# Shaping a nanobody against chloroplast IF-1

A tyrosine, flanked by a proline and an aspartate, marks a loop of the chloroplastic translation initiation factor IF-1 from Chlorophyceae. This protein is our target, and the binder is a nanobody of 124 residues. All structures and binding effects here are computed predictions, not measurements.

Target sequence: MNQLKKSFSPTEGKKDQNNLINDPQKNKQKKQKKLVDMEGLVTHNLSNGKFRLKLENGVEVIGHLSGKIRQNRIKIVVGDKVTVELSPYDLTKGRITYRHR

Starting nanobody: QVQLQESGGGLVQAGGSLRLSCAASGRTSSILFMGWFRQAPGKEREFVATVMRSVDFTVYADFVKGRFTLSRDNAKNMVYLQMNSLKPEDTAVYYCGALLSLSRAVSPSSYSYWGQGTQVTVSS

Residues are numbered sequentially along each chain, without an antibody numbering scheme.

At the start, the binder's CDR3 runs along the target's P88, Y89 and L91, forming backbone hydrogen bonds. CDR2 meets target residues K34 to V36, M38 and P88, while CDR1 reaches L91. Each step makes one or more substitutions in the baseline, the best design so far.

## Step 1: F57I

What happens when isoleucine replaces this CDR2 phenylalanine?

Result: The modelled interface deteriorates, and the baseline stays. F57 lies against target residues K34, L35, V36 and P88, whereas the variant cannot be placed reliably. A compact, branched side chain probably covers this stretch less well than a flat ring.

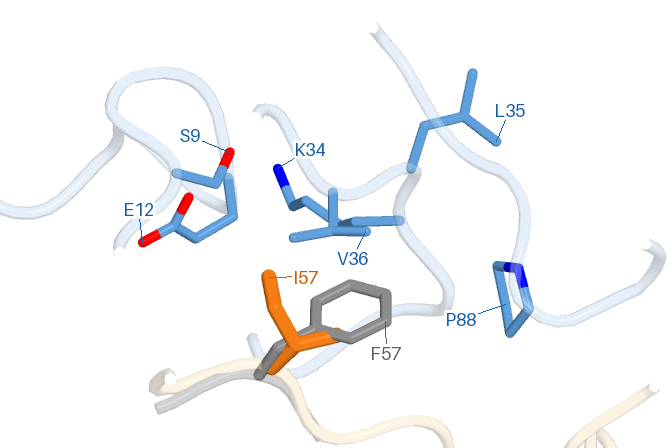
F57I laid onto the earlier pose near target K34, L35, V36 and P88, with the old side chain gray, the new one orange and target residues blue. These views use one predicted model apiece and draw its polar contacts as dashes; only those that persist from model to model count as bonds in the text.

## Step 2: F57W

How does a larger ring fare at the same position?

Result: The modelled interface holds about level, so F57 is kept. In a shifted pose, tryptophan retains the target's V36 and P88 but trades K34 and L35 for S87 and L91. The gains and losses may cancel.

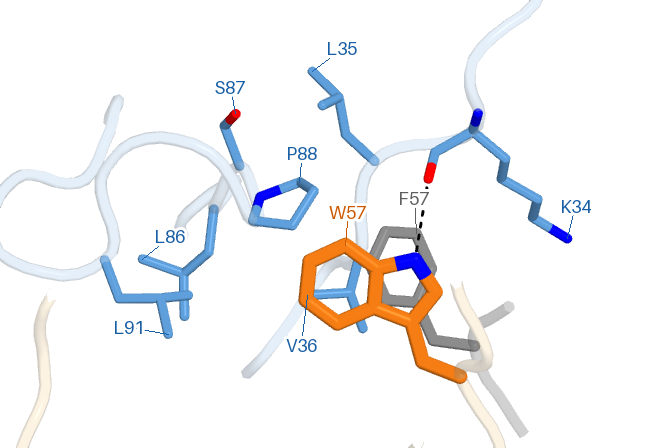
F57W with target K34 to V36, L86 to P88, and L91.

## Step 3: L102F

What does phenylalanine do in place of this CDR3 leucine?

Result: The modelled interface improves greatly, and this becomes the baseline. Leucine touches target V59, V61 and L91; phenylalanine keeps these and also reaches M38 and L55. The pose adjusts, bringing binder V106 against target P88. The ring seems to fill this hydrophobic patch more completely, which would bury more nonpolar surface.

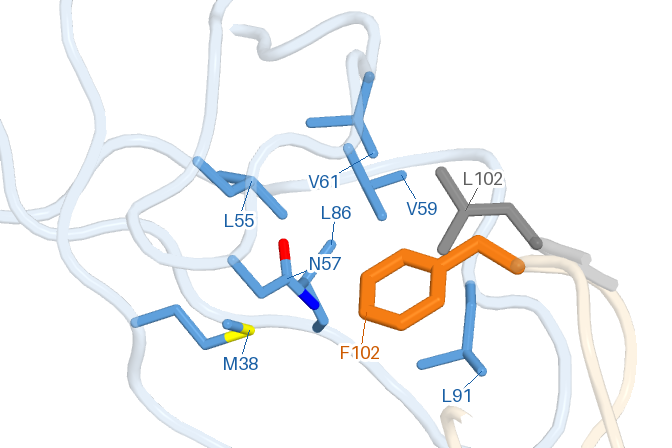
L102F, with the old binder laid onto the new pose, among target M38, L55, V59, V61 and L91.

## Step 4: S54N

What follows from exchanging a CDR2 serine for asparagine?

Result: The modelled interface deteriorates sharply, and S54 stays. Serine only grazes the target's M38 and N57; asparagine makes no lasting contact, and the pose moves. Such marginal contacts do not explain so large a loss.

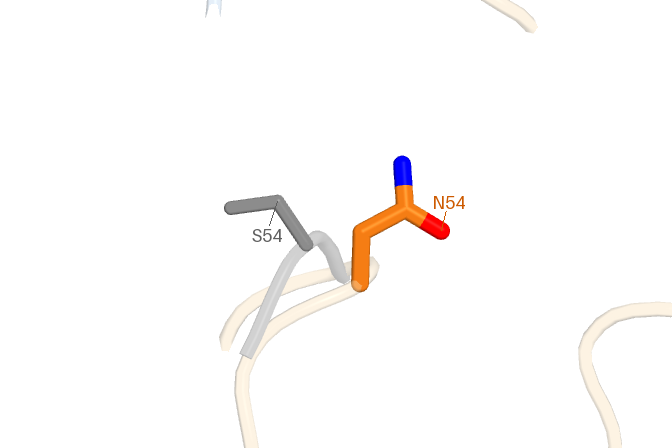
S54N, with the old binder laid onto the new pose and no target residue near enough to draw.

## Step 5: F102A

What if this CDR3 side chain is cut to a methyl group?

Result: A steep deterioration of the modelled interface leaves F102 in place. Alanine touches only target L91, giving up M38, L55, V59 and V61. As the pose shifts, binder V106 also leaves target P88. The hydrophobic patch is presumably left largely uncovered.

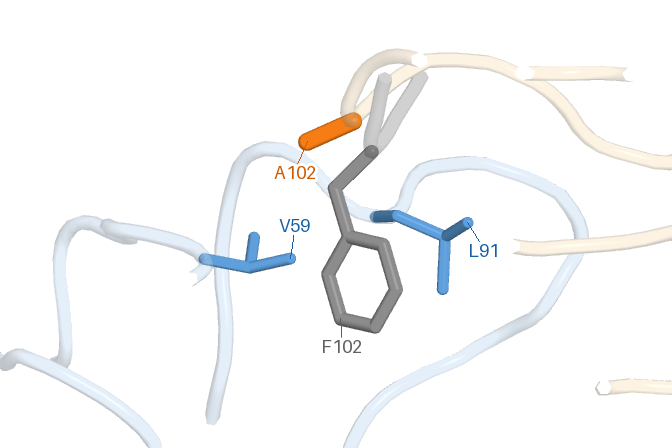
F102A, with the old binder laid onto the new pose, beside target V59 and L91.

## Step 6: V106I

How does an extra carbon affect this CDR3 position?

Result: The modelled interface deteriorates, so valine remains. V106 rests on target P88 and Y89, but isoleucine keeps only Y89 in an altered pose. The longer branch may fit less neatly against the loop.

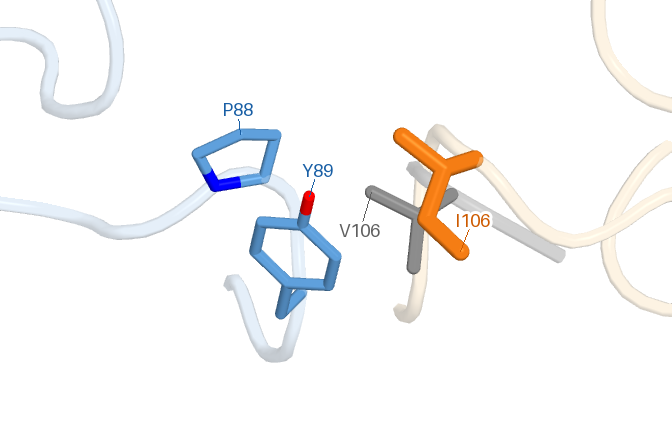
V106I beside target P88 and Y89.

## Step 7: S103T

What comes of adding a methyl group to this CDR3 serine?

Result: The modelled interface improves, and T103 joins the baseline. Both residues form the same backbone-to-backbone hydrogen bond with target L91, so that contact does not explain the gain. The pose shifts, and threonine's branching may favor an extended backbone suited to the pairing.

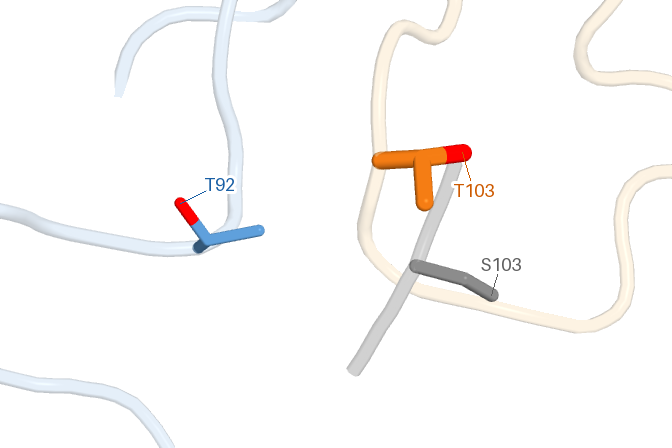
S103T near target T92.

## Step 8: D56S, F57D and R104L

What happens when two CDR2 substitutions accompany one in CDR3?

Result: The modelled interface deteriorates severely, and none is kept. In the baseline, D56 brushes target S7, F57 covers K34 to V36 and P88, and R104 lies against Y89 and hydrogen-bonds to its backbone. The variant has no dependable pose. Replacing a ring with a charge and removing a hydrogen-bond donor could both hurt, but their effects cannot be separated.

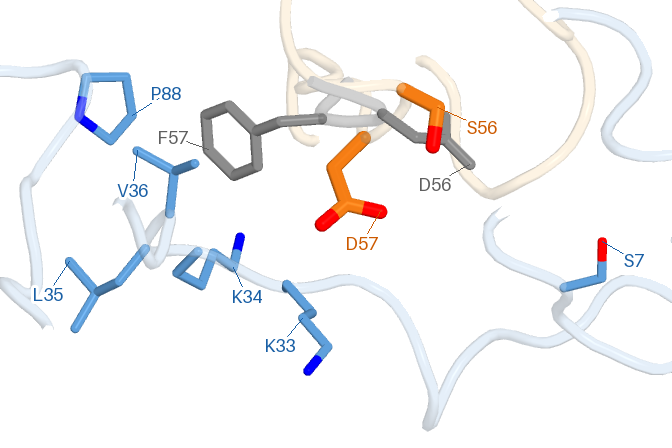
F57D and D56S laid onto the earlier pose near target S7, K33 to V36, and P88.

## Step 9: F57L

How does leucine compare with the CDR2 phenylalanine?

Result: The baseline stands, as the modelled interface deteriorates badly. Leucine keeps target K34 and V36 but loses L35 and P88, and the changed pose separates binder L32 from target V59. Taken with the isoleucine and tryptophan results, this suggests that the position needs an aromatic ring, beyond hydrophobicity alone.

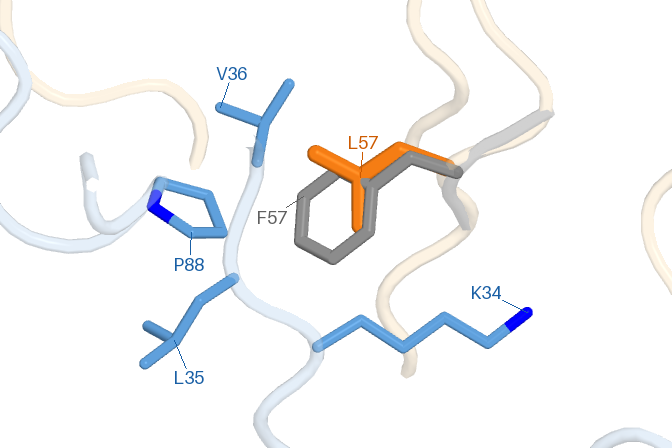
F57L, with the old binder laid onto the new pose, beside target K34 to V36 and P88.

## Step 10: F33W, R104P and V106T

What is the effect of changing CDR1 and CDR3 together?

Result: The modelled interface deteriorates heavily, and all three are dropped. Beforehand, binder F33 meets target L91, R104 holds Y89, and V106 touches P88 and Y89. Afterwards, no trustworthy pose emerges. Added bulk, a constrained backbone and a new hydroxyl arrive together, so this step cannot assign the cause.

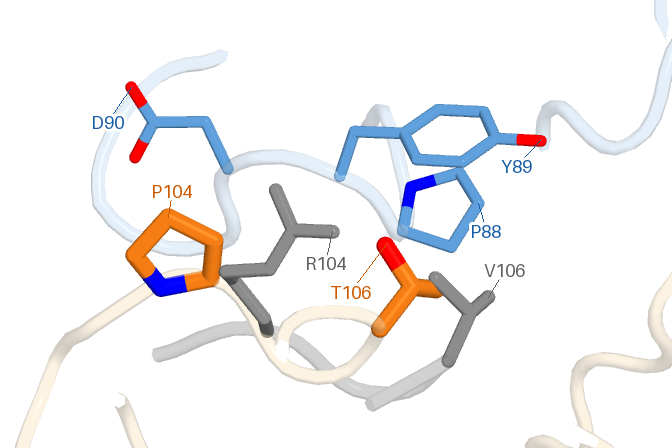
R104P and V106T near target P88, Y89 and D90.

## Step 11: R104P

What does this CDR3 proline do on its own?

Result: Again the modelled interface deteriorates sharply, and R104 is retained. Arginine's contact and hydrogen bond with target Y89 give way to an uncertain pose. Proline lacks arginine's reach and may distort the backbone between binder T103 and A105, which pair with target L91 and P88. It could account for the previous loss alone, leaving F33W and V106T unjudged.

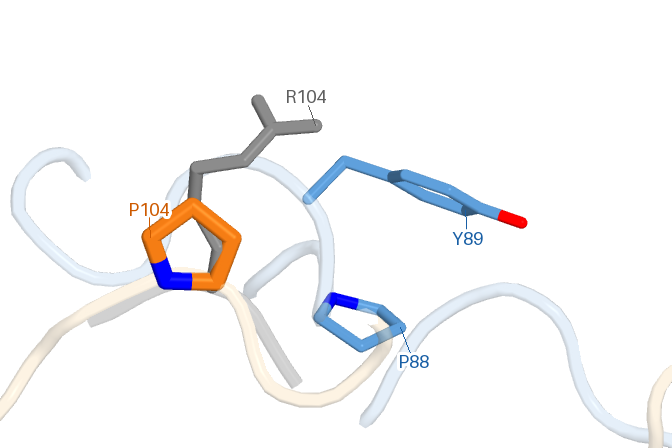
R104P beside target P88 and Y89.

## Step 12: L32F, V55K and S110D

How do a CDR1 ring, a CDR2 lysine and a CDR3 aspartate fare together?

Result: The modelled interface improves, and all three enter the baseline. Binder F32 keeps leucine's contact with target V59 and adds N57. Where binder V55 only skims target V36 and E56, lysine forms a salt bridge with E56, hydrogen-bonds to the D37 backbone and leans on M38. Its long chain and charged tip suit a nonpolar surface with an acidic rim. Neither serine nor aspartate at binder position 110 contacts the target consistently. K55 is a plausible contributor, but no substitution is tested alone.

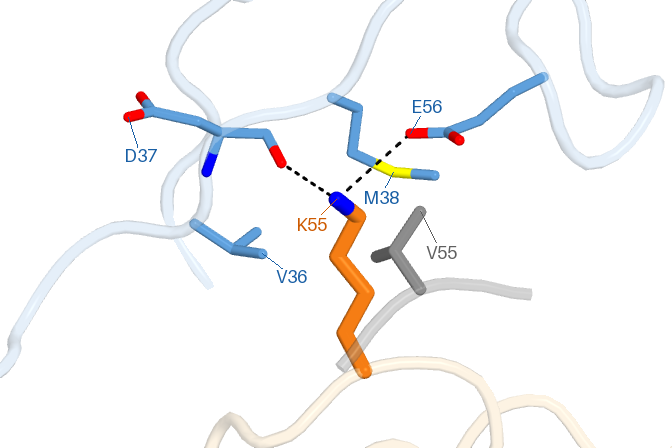
V55K with target V36, D37, M38 and E56.

## Step 13: F32Y

What does a hydroxyl do on this CDR1 ring?

Result: The modelled interface is essentially unchanged, and F32 stays. Tyrosine keeps target V59 but loses N57, suggesting that the N57 contact matters little.

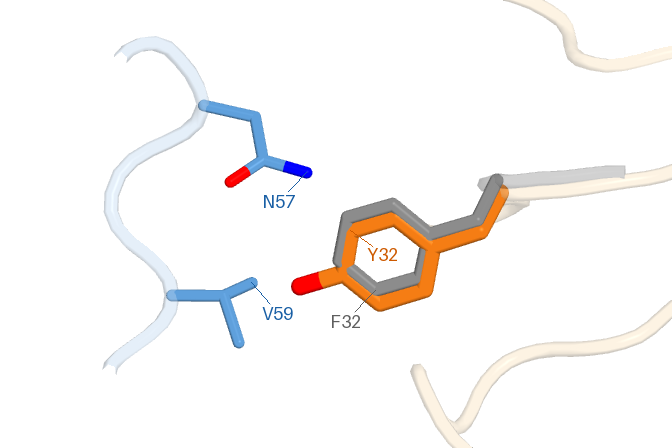
F32Y beside target N57 and V59.

## Step 14: T58Q

What changes with a longer polar side chain in CDR2?

Result: Little changes in the modelled interface, so T58 remains. Threonine grazes target K33, and glutamine brushes both Q32 and K33. These contacts are probably too light to matter.

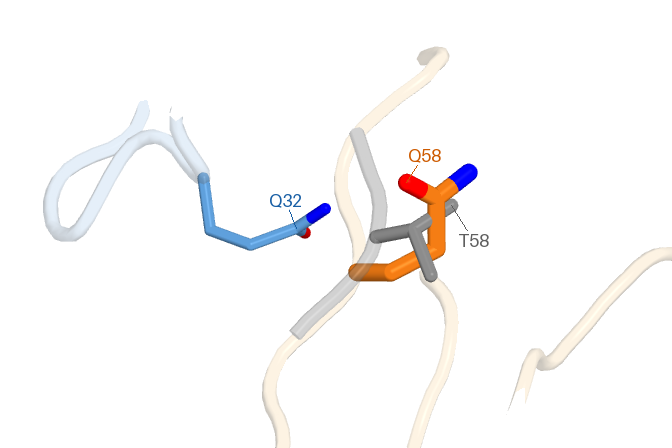
T58Q near target Q32.

## Step 15: F102M, T103Y and R104M

What happens when three consecutive CDR3 residues change?

Result: The modelled interface deteriorates greatly, and the baseline is kept. In that baseline, F102 meets target M38, L55, V59, L86 and L91, T103 pairs with the L91 backbone, and R104 rests on Y89. The variant finds no convincing pose. Losing the ring at 102 may contribute, but the other substitutions could too.

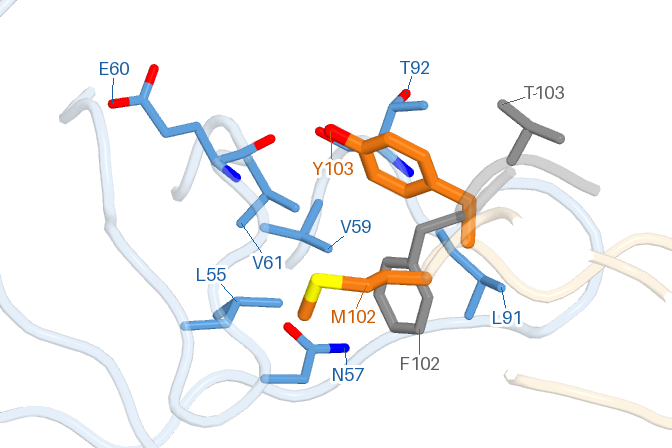
F102M and T103Y laid onto the earlier pose near target L55, V59, V61, L91 and T92.

## Step 16: F102V

How does valine fare in place of the CDR3 phenylalanine?

Result: The modelled interface deteriorates steeply, so F102 stays. Valine retains target V59 and L91 but misses M38, L55 and L86. Binder F32 gains a contact with target L91 in the shifted pose, evidently without making up the loss. Like alanine, valine seems too short to span the patch.

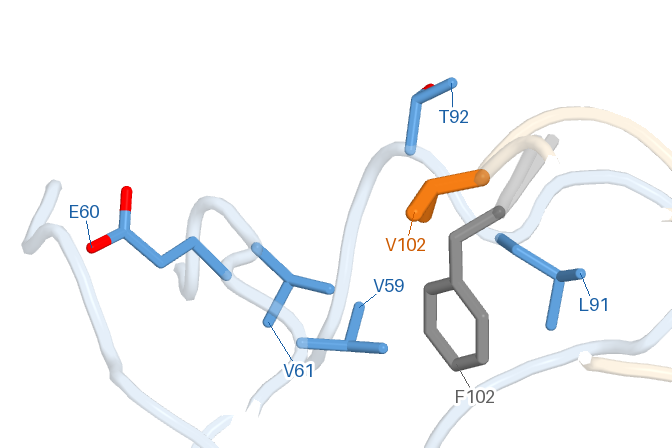
F102V, with the old binder laid onto the new pose, near target V59, V61 and L91.

## The resulting design

The best design comes from step 12 and carries L32F, V55K, L102F, S103T and S110D. Its modelled interface is greatly improved over the start and is predicted with confidence.

Final nanobody: QVQLQESGGGLVQAGGSLRLSCAASGRTSSIFFMGWFRQAPGKEREFVATVMRSKDFTVYADFVKGRFTLSRDNAKNMVYLQMNSLKPEDTAVYYCGALLSFTRAVSPSDYSYWGQGTQVTVSS

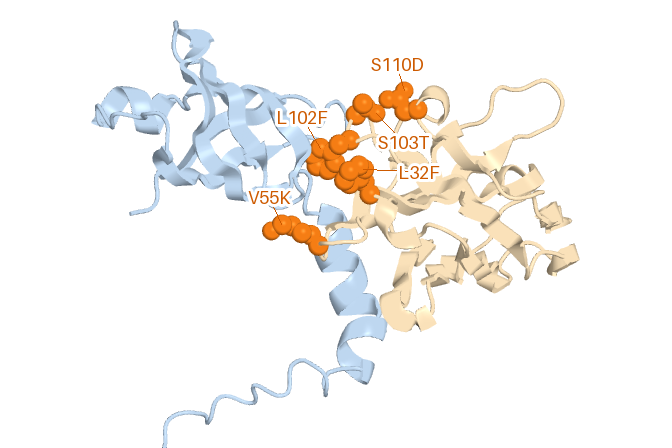
The whole final complex, with the target pale blue, the binder pale orange and side chains that differ from the start as orange spheres.

## What this target wants from a binder

The predictions favor two aromatic anchors. Phenylalanine at binder position 102 covers the target's M38, L55, V59, L86 and L91, outperforming leucine, valine and alanine. At binder position 57, phenylalanine spans target K33 to V36 and P88; tryptophan does about as well, while leucine and isoleucine fall short.

Along the target's P88 to L91 loop, the models favor backbone pairing through binder positions 103 and 105, with threonine over serine at 103. Binder R104 and V106 lie against target Y89, and F33 meets L91. Around the edge, either phenylalanine or tyrosine suits binder position 32, and lysine at 55 complements target E56, though its individual benefit is untested.

The predictions argue against shrinking either anchor, and against proline at binder position 104, isoleucine at 106 or asparagine at 54.